The starting design is a 76-residue minibinder with three helices, set against an exopolyphosphatase-like protein from the Bacteroidota/Chlorobiota group. Every effect on binding described here is a call made from computed structures, and neither the structures nor the outcomes are measured.

The target sequence is: MTDTGSFKFDRTDKETHLITAELLEHGLEPYGIYSEVYNKATIGKLHLLGRFLENIELFNDDKTAYSVMLQKDFEETGTDEYAIEGFSTHLMSLSTVVLAIVFTETKRGVKLSFRSKGSIKSNQLAAEFGGGGHQNAAGSFIFGGNIKTVINEVKKASEKYIK

The starting binder is: MKEEIKSKIKRFEKLMDDKTKEFNKKYFGELSIDVDPEKYKELKKSEEGFDAFMEMNRELSRPNNLVTSLQQMLKQ

Here is the predicted structure of the unmutated complex.
């Protein structure tokens, strides 16, 4: 996962892991891990992530998580809808969650991102809204959708995919 | 490289806007991307309207995903 500036690209993955483990044992965080994360993020993207995390909601006995990004969230953090790449990983990190949904408000409608674990067919759920993808990673775009209405409709439709 | 990516983004965004304008013209007589949201709500109540929105969802999903990917390439 981690690419660090202190590691040579031609080093083996095993050597990299051993050096990283030794640094952690002495209470040092690996420079490369921190550098890679922080060198890729702007302050606005971090503020946007904060809003994303605050907006997390759970339902279906905590098996389904979602979060919502509104146009004002992008405006107020100086970001755009494309800054949310990877945010769904935070939903999937919750131990009870097997289906994660990210709703993104856009000028043309609402963008849906589905991620799931195991046999949960997020691509079939996406297809109910005109989209598609892979079983565990799918998406849809709901033209002209109102964010609150879309959230309610998608939550209801998702229930039959959770057993 | 970046200039080509930006050009593709603009073409896909124009495609999506054009499809939106044609939809709004067909059903509401408005050649615009901005219409009263209640018009969409009323149209969706009919079987024909629901099918029309589902077709728009299918038509816009791919170019929207492509624009998303291209924009993320520019910001990396």
């Amino acid at each position: 996962m981690t690419d660090t500036g202190s590691f040579k690209f031609d080093r083996t993955d095993k050597e990299t892991h051993l050096i990283t483990a030794e640094l952690l044992e002495h209470g040092l965080e690996p420079y490369g891990i921190y550098s890679e994360v922080y060198n890729k993020a702007t302050i606005g993207k971090l503020h946007l992530l904060g809003r994303f995390l605050e907006n997390i909601e759970l339902f279906n006995d905590d098996k389904t998580a979602y979060s919502v990004m509104l146009q004002k969230d992008f405006e107020e953090t100086g970001t755009d809808e494309y800054a949310i790449e990877g945010f769904s990983t935070h939903l999937m990190s919750l131990s009870t969650v097997v289906l994660a949904i990210v709703f993104t408000e856009t000028k043309r409608g609402v963008k849906l991102s589905f991620r799931s674990k195991g046999s949960i067919k997020s691509n079939q759920l996406a297809a109910e809204f005109g989209g598609g993808g892979h079983q565990n990673a799918a998406g849809s775009f709901i033209f002209g959708g109102n964010i609150k209405t879309v959230i309610n409709e998608v939550k209801k439709a998702s229930e039959k995919y959770i057993k | 490289m970046k200039e080509e990516i930006k050009s593709k983004i603009k073409r896909f965004e124009k495609l999506m806007d054009d499809k939106t304008k044609e939809f709004n013209k067909k059903y509401f007589g408005e050649l615009s991307i901005d219409v009263d949201p209640e018009k969409y709500k009323e149209l969706k109540k009919s079987e024909e309207g629901f099918d029309a929105f589902m077709e728009m969802n299918r038509e816009l999903s791919r170019p929207n995903n492509l624009v998303t990917s291209l924009q993320q390439m520019l910001k990396q």

The binder's third helix lies across a strand carrying the target's Phe141 and Phe143. Binder residues Thr20, Phe23, Tyr40, Phe53, Met56 and Leu60 gather around Phe143, while Leu60 and Asn64 meet Phe141. Toward the end of that helix, Val67, Thr68 and Gln71 rest against the target's Tyr82, and on the first helix Asp17 forms a salt bridge with the target's Arg108. This design is the first baseline, the best so far against which a mutant is judged.

With tyrosine in place of Asn57, the binder is predicted to fall far short of the baseline. Asn57, on the third helix, hydrogen bonds to the backbone of the target's Phe129 and Phe143 and touches Phe141 and Ile142. The mutant has no reliable placement on the target. A small amide suits a spot so close to the backbone, and a bulky ring probably cannot fit or make the same bonds.

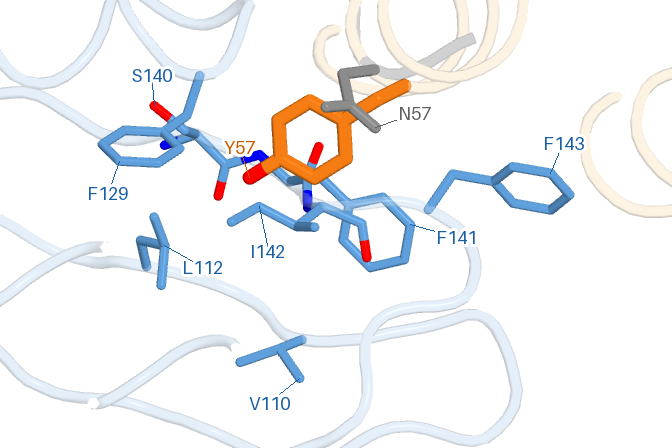
Tyrosine in place of Asn57 near the target's Phe129, Phe141, Ile142 and Phe143, with the old side chain gray, the new one orange and target residues blue. Only one of the repeated predictions is pictured each time, with dashes for its possible hydrogen bonds; a bond that most other predictions lack is treated as absent in the text.

Carrying aspartate in place of Asn57, glutamine in place of Asn64 and alanine in place of Lys75, the binder is predicted to be far weaker than the baseline. No dependable complex emerges. Aspartate keeps asparagine's shape but cannot donate a hydrogen bond, glutamine lengthens the side chain against the target's Phe141, and alanine cannot keep the salt bridge to the target's Asp80. Any of these could contribute.

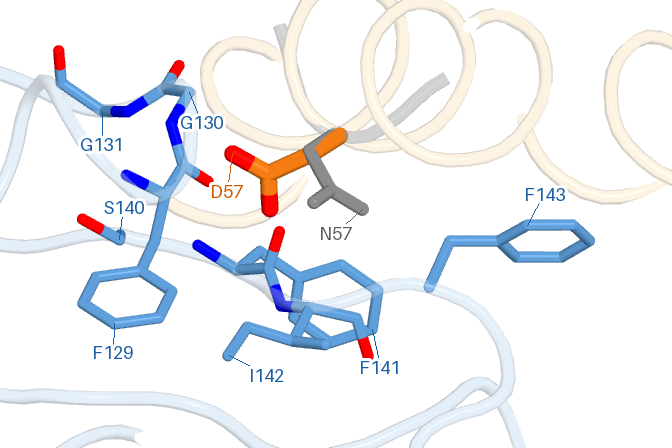
Aspartate in place of Asn57, with the target's Phe129, Phe141, Ile142 and Phe143.

With asparagine in place of Met56, the modelled complex seems far more loosely bound, and its arrangement becomes uncertain. Met56 lays a flexible, greasy side chain against the target's Phe143. A shorter, polar amide likely leaves a gap in the hydrophobic cluster around that ring.

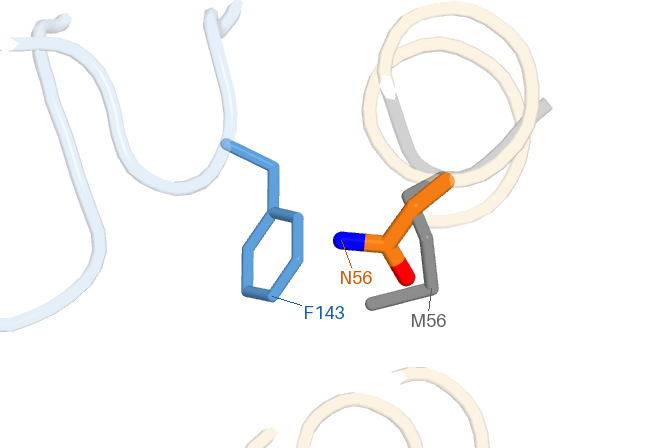
Asparagine in place of Met56, beside the target's Phe143.

Introducing serine in place of Thr20, glutamate in place of Lys41 and tyrosine in place of Gln71 is expected to raise binding to the target. Ser20 still touches the target's Phe143, and Glu41 grazes its Asn146 where lysine had no lasting contact. Tyr71 keeps the contact with the target's Tyr82, now offering ring against ring. The binder shifts, bringing its Ile33 against the target's Lys107 while losing the Asn57 bond to Phe129 and the Lys75 salt bridge. No single substitution can take the credit, and all three go into the new baseline.

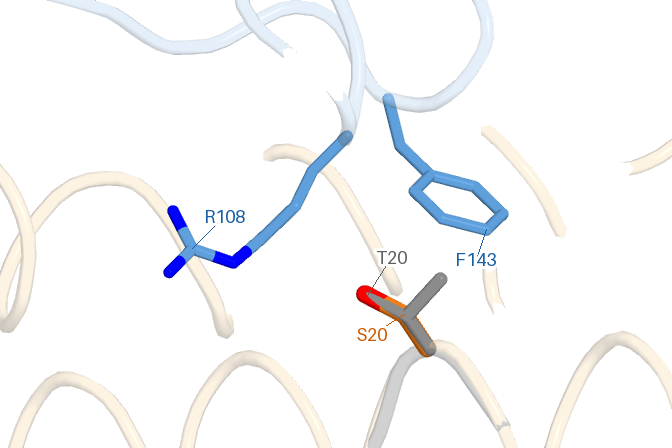
Serine in place of Thr20, with the target's Arg108 and Phe143.

Predicted binding after putting glutamate in place of Tyr71 moves sharply downward from the baseline, with no convincing docked position. The ring that lay against the target's Tyr82 gives way to a carboxylate. Since both glutamine and tyrosine are accommodated here, the negative charge is a likely culprit, especially with the target's Glu81 and Glu85 in the same region.

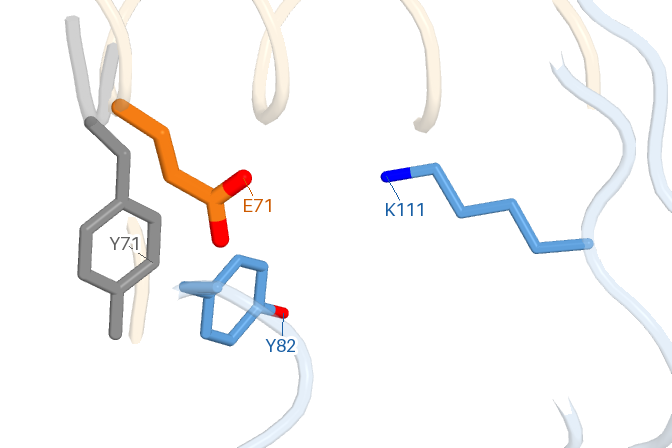
Glutamate in place of Tyr71, with the target's Tyr82 and Lys111.

With asparagine in place of Ser61, the binder appears in the model to underperform the baseline. Ser61, on the third helix, hydrogen bonds to the backbone of the target's Phe141. Asparagine keeps that bond and adds contacts with Gly130, Gly131, Ser140 and Phe141, but the binder shifts and its Asn57 loses touch with Phe141. The extra contacts may reflect crowding where the helix runs close to the target.

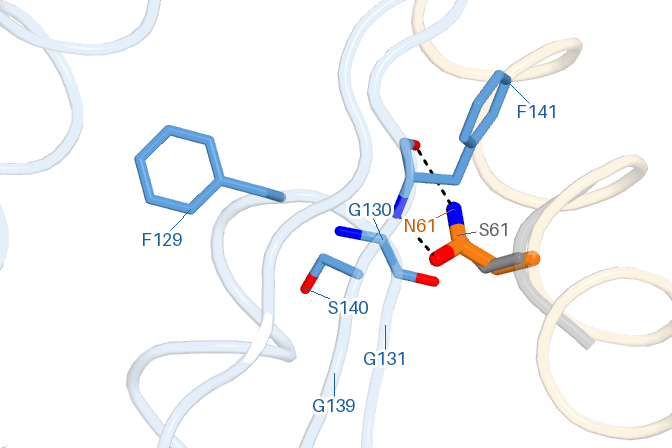
Asparagine in place of Ser61, among the target's Gly130, Gly131, Ser140 and Phe141.

Carrying tyrosine in place of Asp17, histidine in place of Tyr40 and aspartate in place of Asn57, the binder is predicted to be much weaker than the baseline. It finds no settled position. The substitutions remove the charge paired with the target's Arg108, shrink the ring against Phe143 and Gly144, and again alter the amide that bonds to the Phe143 backbone. Their effects cannot be separated.

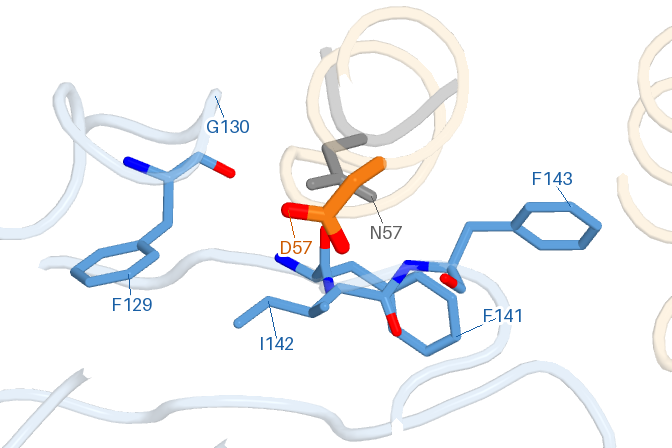
Aspartate in place of Asn57, near the target's Phe129, Gly130, Phe141, Ile142 and Phe143.

With methionine in place of Asp17, the computed complex seems much more loosely bound, and the docking is no longer trustworthy. This time the residue paired with the target's Arg108 changes alone. Methionine, like tyrosine before it, offers no negative charge, which suggests the salt bridge is an important anchor for the first helix.

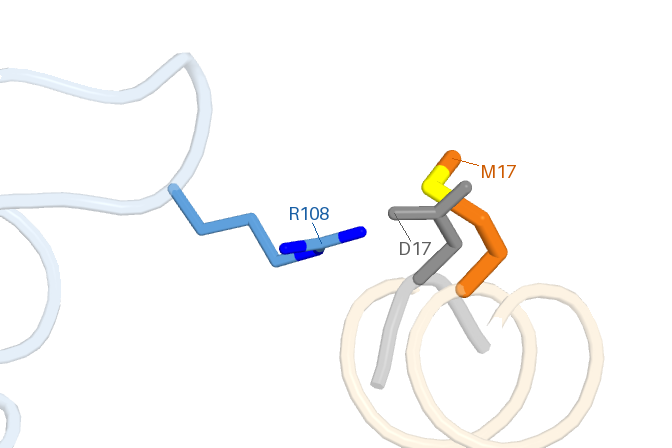
Methionine in place of Asp17, beside the target's Arg108.

Introducing lysine in place of Phe50 is expected to raise binding greatly. Neither side chain at this third-helix position makes lasting contact with the target, so direct contacts do not explain the gain. The binder does resettle: its Met16 reaches the target's Phe141, Asn64 meets Lys111, and Asn65 hydrogen bonds to the backbone of Gly132, while Asn57 leaves Phe141. The effect may be indirect, through how the helices sit. Lys50 joins the baseline.

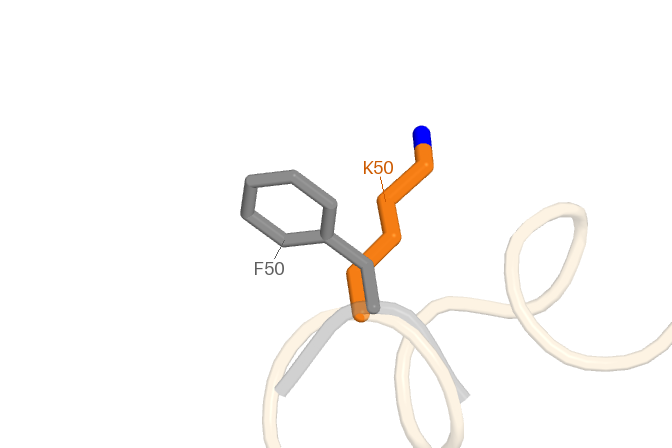
Lysine in place of Phe50, with no target residue close enough to be drawn.

With leucine in place of Lys44, glutamine in place of Glu59 and aspartate in place of Asn64, predicted binding drops far below the baseline. The mutant cannot be placed with any assurance. Lys44 only brushes the target's Phe143, Gly144 and Gly145, and Glu59 has no regular partner on the target. Asn64 lies against Lys111 and Phe141, where a charge beside the ring could be costly, though that substitution is not tested alone.

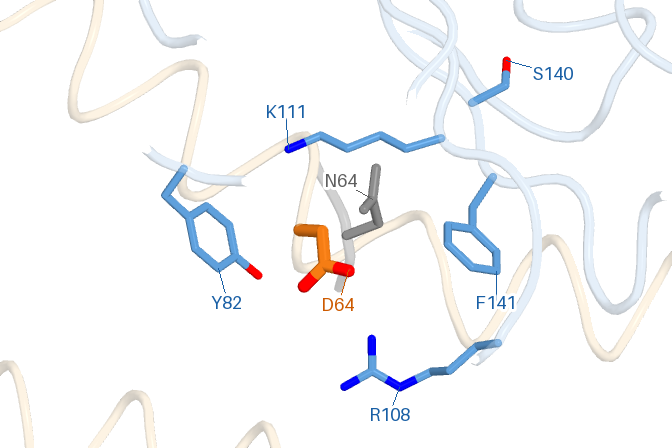
Aspartate in place of Asn64, with the target's Tyr82, Arg108, Lys111, Ser140 and Phe141.

With threonine in place of Met1, tyrosine in place of Met16 and lysine in place of Gln72, the binder is predicted to underperform the baseline by a wide margin. Tyr16 keeps methionine's contacts with the target's Arg108 and Phe141, adding Phe143 and a hydrogen bond to the Arg108 backbone. But Thr1 gives up a contact with the target's Glu15, and Lys72 loses glutamine's hydrogen bond to Glu85 while bringing positive charge near Arg115. The binder shifts, and its Glu13 loses a hydrogen bond to Tyr82, though the first helix gains other contacts. Charge repulsion is one plausible cause among several.

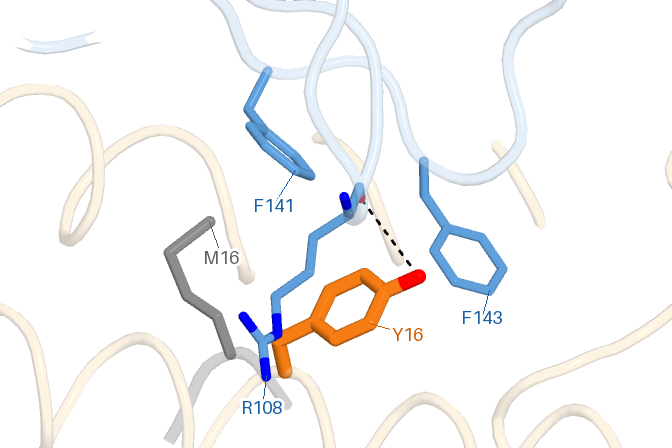
Tyrosine in place of Met16, with the target's Arg108, Phe141 and Phe143.

Carrying lysine in place of Arg58, asparagine in place of Leu60 and valine in place of Lys75, the binder is probably far weaker than the baseline, according to the model. Its position on the target is unresolved. Arg58 and Lys75 only skim the target's Gly130 and Tyr82, respectively, whereas Leu60 spans Phe141 and Phe143. A polar group between those rings is a natural suspect, but the blame cannot be assigned.

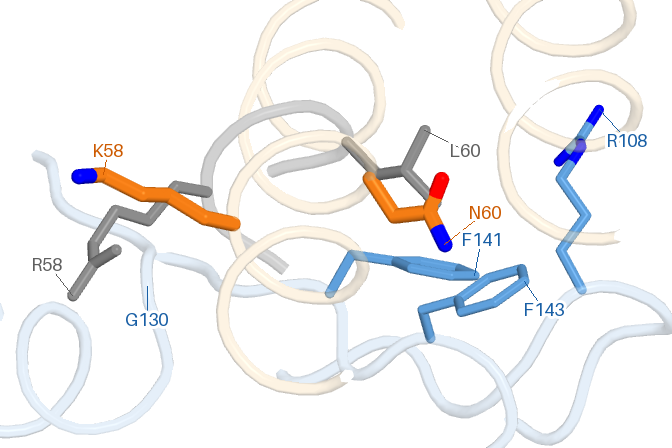
Asparagine in place of Leu60 and lysine in place of Arg58, near the target's Arg108, Gly130, Phe141 and Phe143.

With histidine in place of Arg58, the modelled complex seems far looser, with no well-defined arrangement. Arginine's glancing contact with the target's Gly130 hardly explains so large a loss. It does show that the previous result cannot simply be pinned on Leu60, since position 58 is sensitive in its own right.

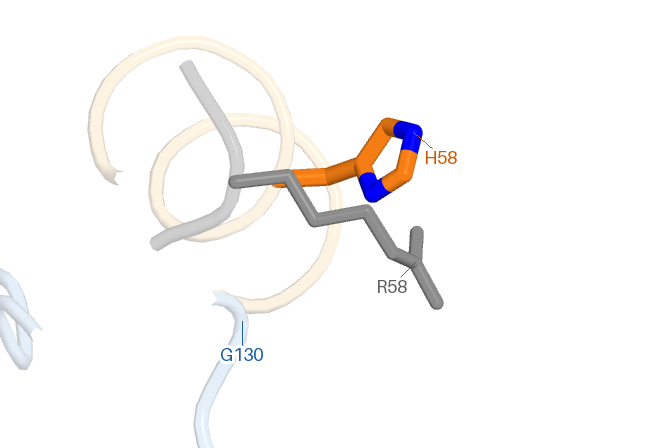
Histidine in place of Arg58, beside the target's Gly130.

Introducing phenylalanine in place of Lys8, lysine in place of Glu41 and glutamate in place of Tyr71 is expected to lower binding steeply. Again no credible docking results. Lys8 has no consistent target contact, and Glu41 sits at the fringe, by the target's Gly144 and Asn146. Glutamate at 71, facing the target's Tyr82, was very costly alone in an earlier baseline and may be enough to account for this.

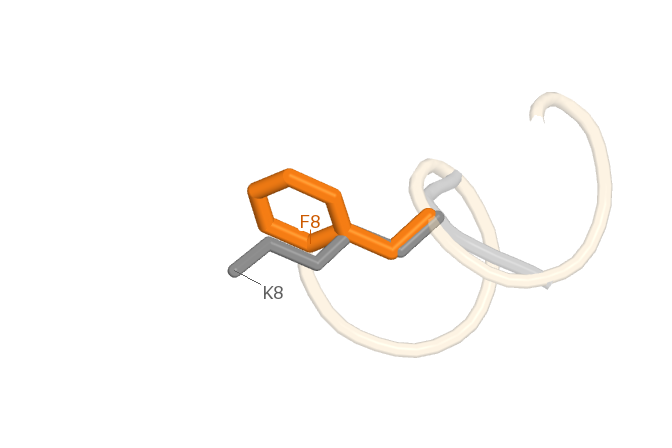
Phenylalanine in place of Lys8, with no target residue near enough to be drawn.

Per the model, binding after putting serine in place of Asn64 moves upward relative to the baseline. Serine stays against the target's Phe141 but no longer reaches Lys111. As the binder shifts, its Tyr71 gains the target's Glu81 and its Leu74 meets Tyr82, which Val67 and Glu13 let go. Its Lys75 also comes near the target's like-charged Lys45. A smaller side chain may let the helix settle more comfortably, and Ser64 is carried forward.

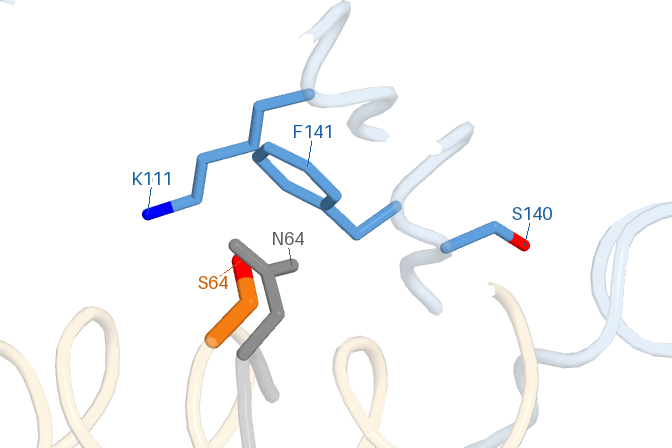
Serine in place of Asn64, with the target's Lys111, Ser140 and Phe141.

With histidine in place of Met1, the binder is predicted to roughly match the baseline. Neither residue holds a steady contact with the target in this pose, as might be expected at a loose chain end. The baseline keeps its methionine.

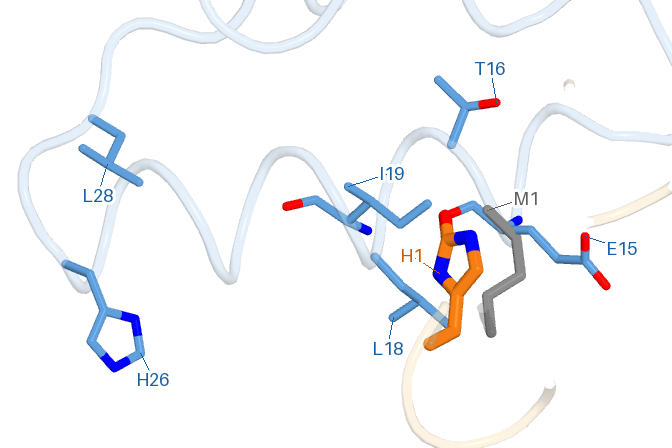
Histidine in place of Met1, with the target's Glu15, Thr16, Leu18, Ile19, His26 and Leu28.

The best design overall therefore carries Ser20, Glu41, Lys50, Ser64 and Tyr71. It has a confidently modelled interface and is predicted to bind far better than the starting design.

Its sequence is: MKEEIKSKIKRFEKLMDDKSKEFNKKYFGELSIDVDPEKYEELKKSEEGKDAFMEMNRELSRPSNLVTSLYQMLKQ

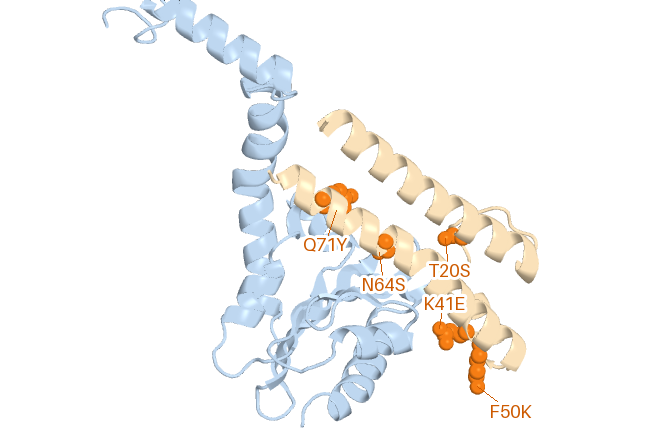
The final complex, with the target pale blue, the binder pale orange and the side chains that differ from the start as orange spheres.

For this target, the predictions favor a hydrophobic cradle around Phe141 and Phe143, supplied by the binder's Met16, Phe23, Tyr40, Phe53, Met56 and Leu60. Where the third helix runs close to the target's backbone, they favor compact, neutral polar side chains: Asn57, Ser61 and Asn65 for hydrogen bonds, and Ser64 beside Phe141. At the edges, they favor an acid at binder position 17, facing the target's Lys107 and Arg108, and an uncharged residue such as tyrosine at 71, against its Tyr82. The binder's Thr68 and Gln72 add hydrogen bonds to the target's Lys111 and Glu85.

The predictions argue against extra bulk at binder positions 57 and 61, a short polar residue at 56, an uncharged one at 17 and a negative charge at 71. They also favor keeping Arg58 and choosing lysine over phenylalanine at 50, two preferences that direct contacts alone would not reveal.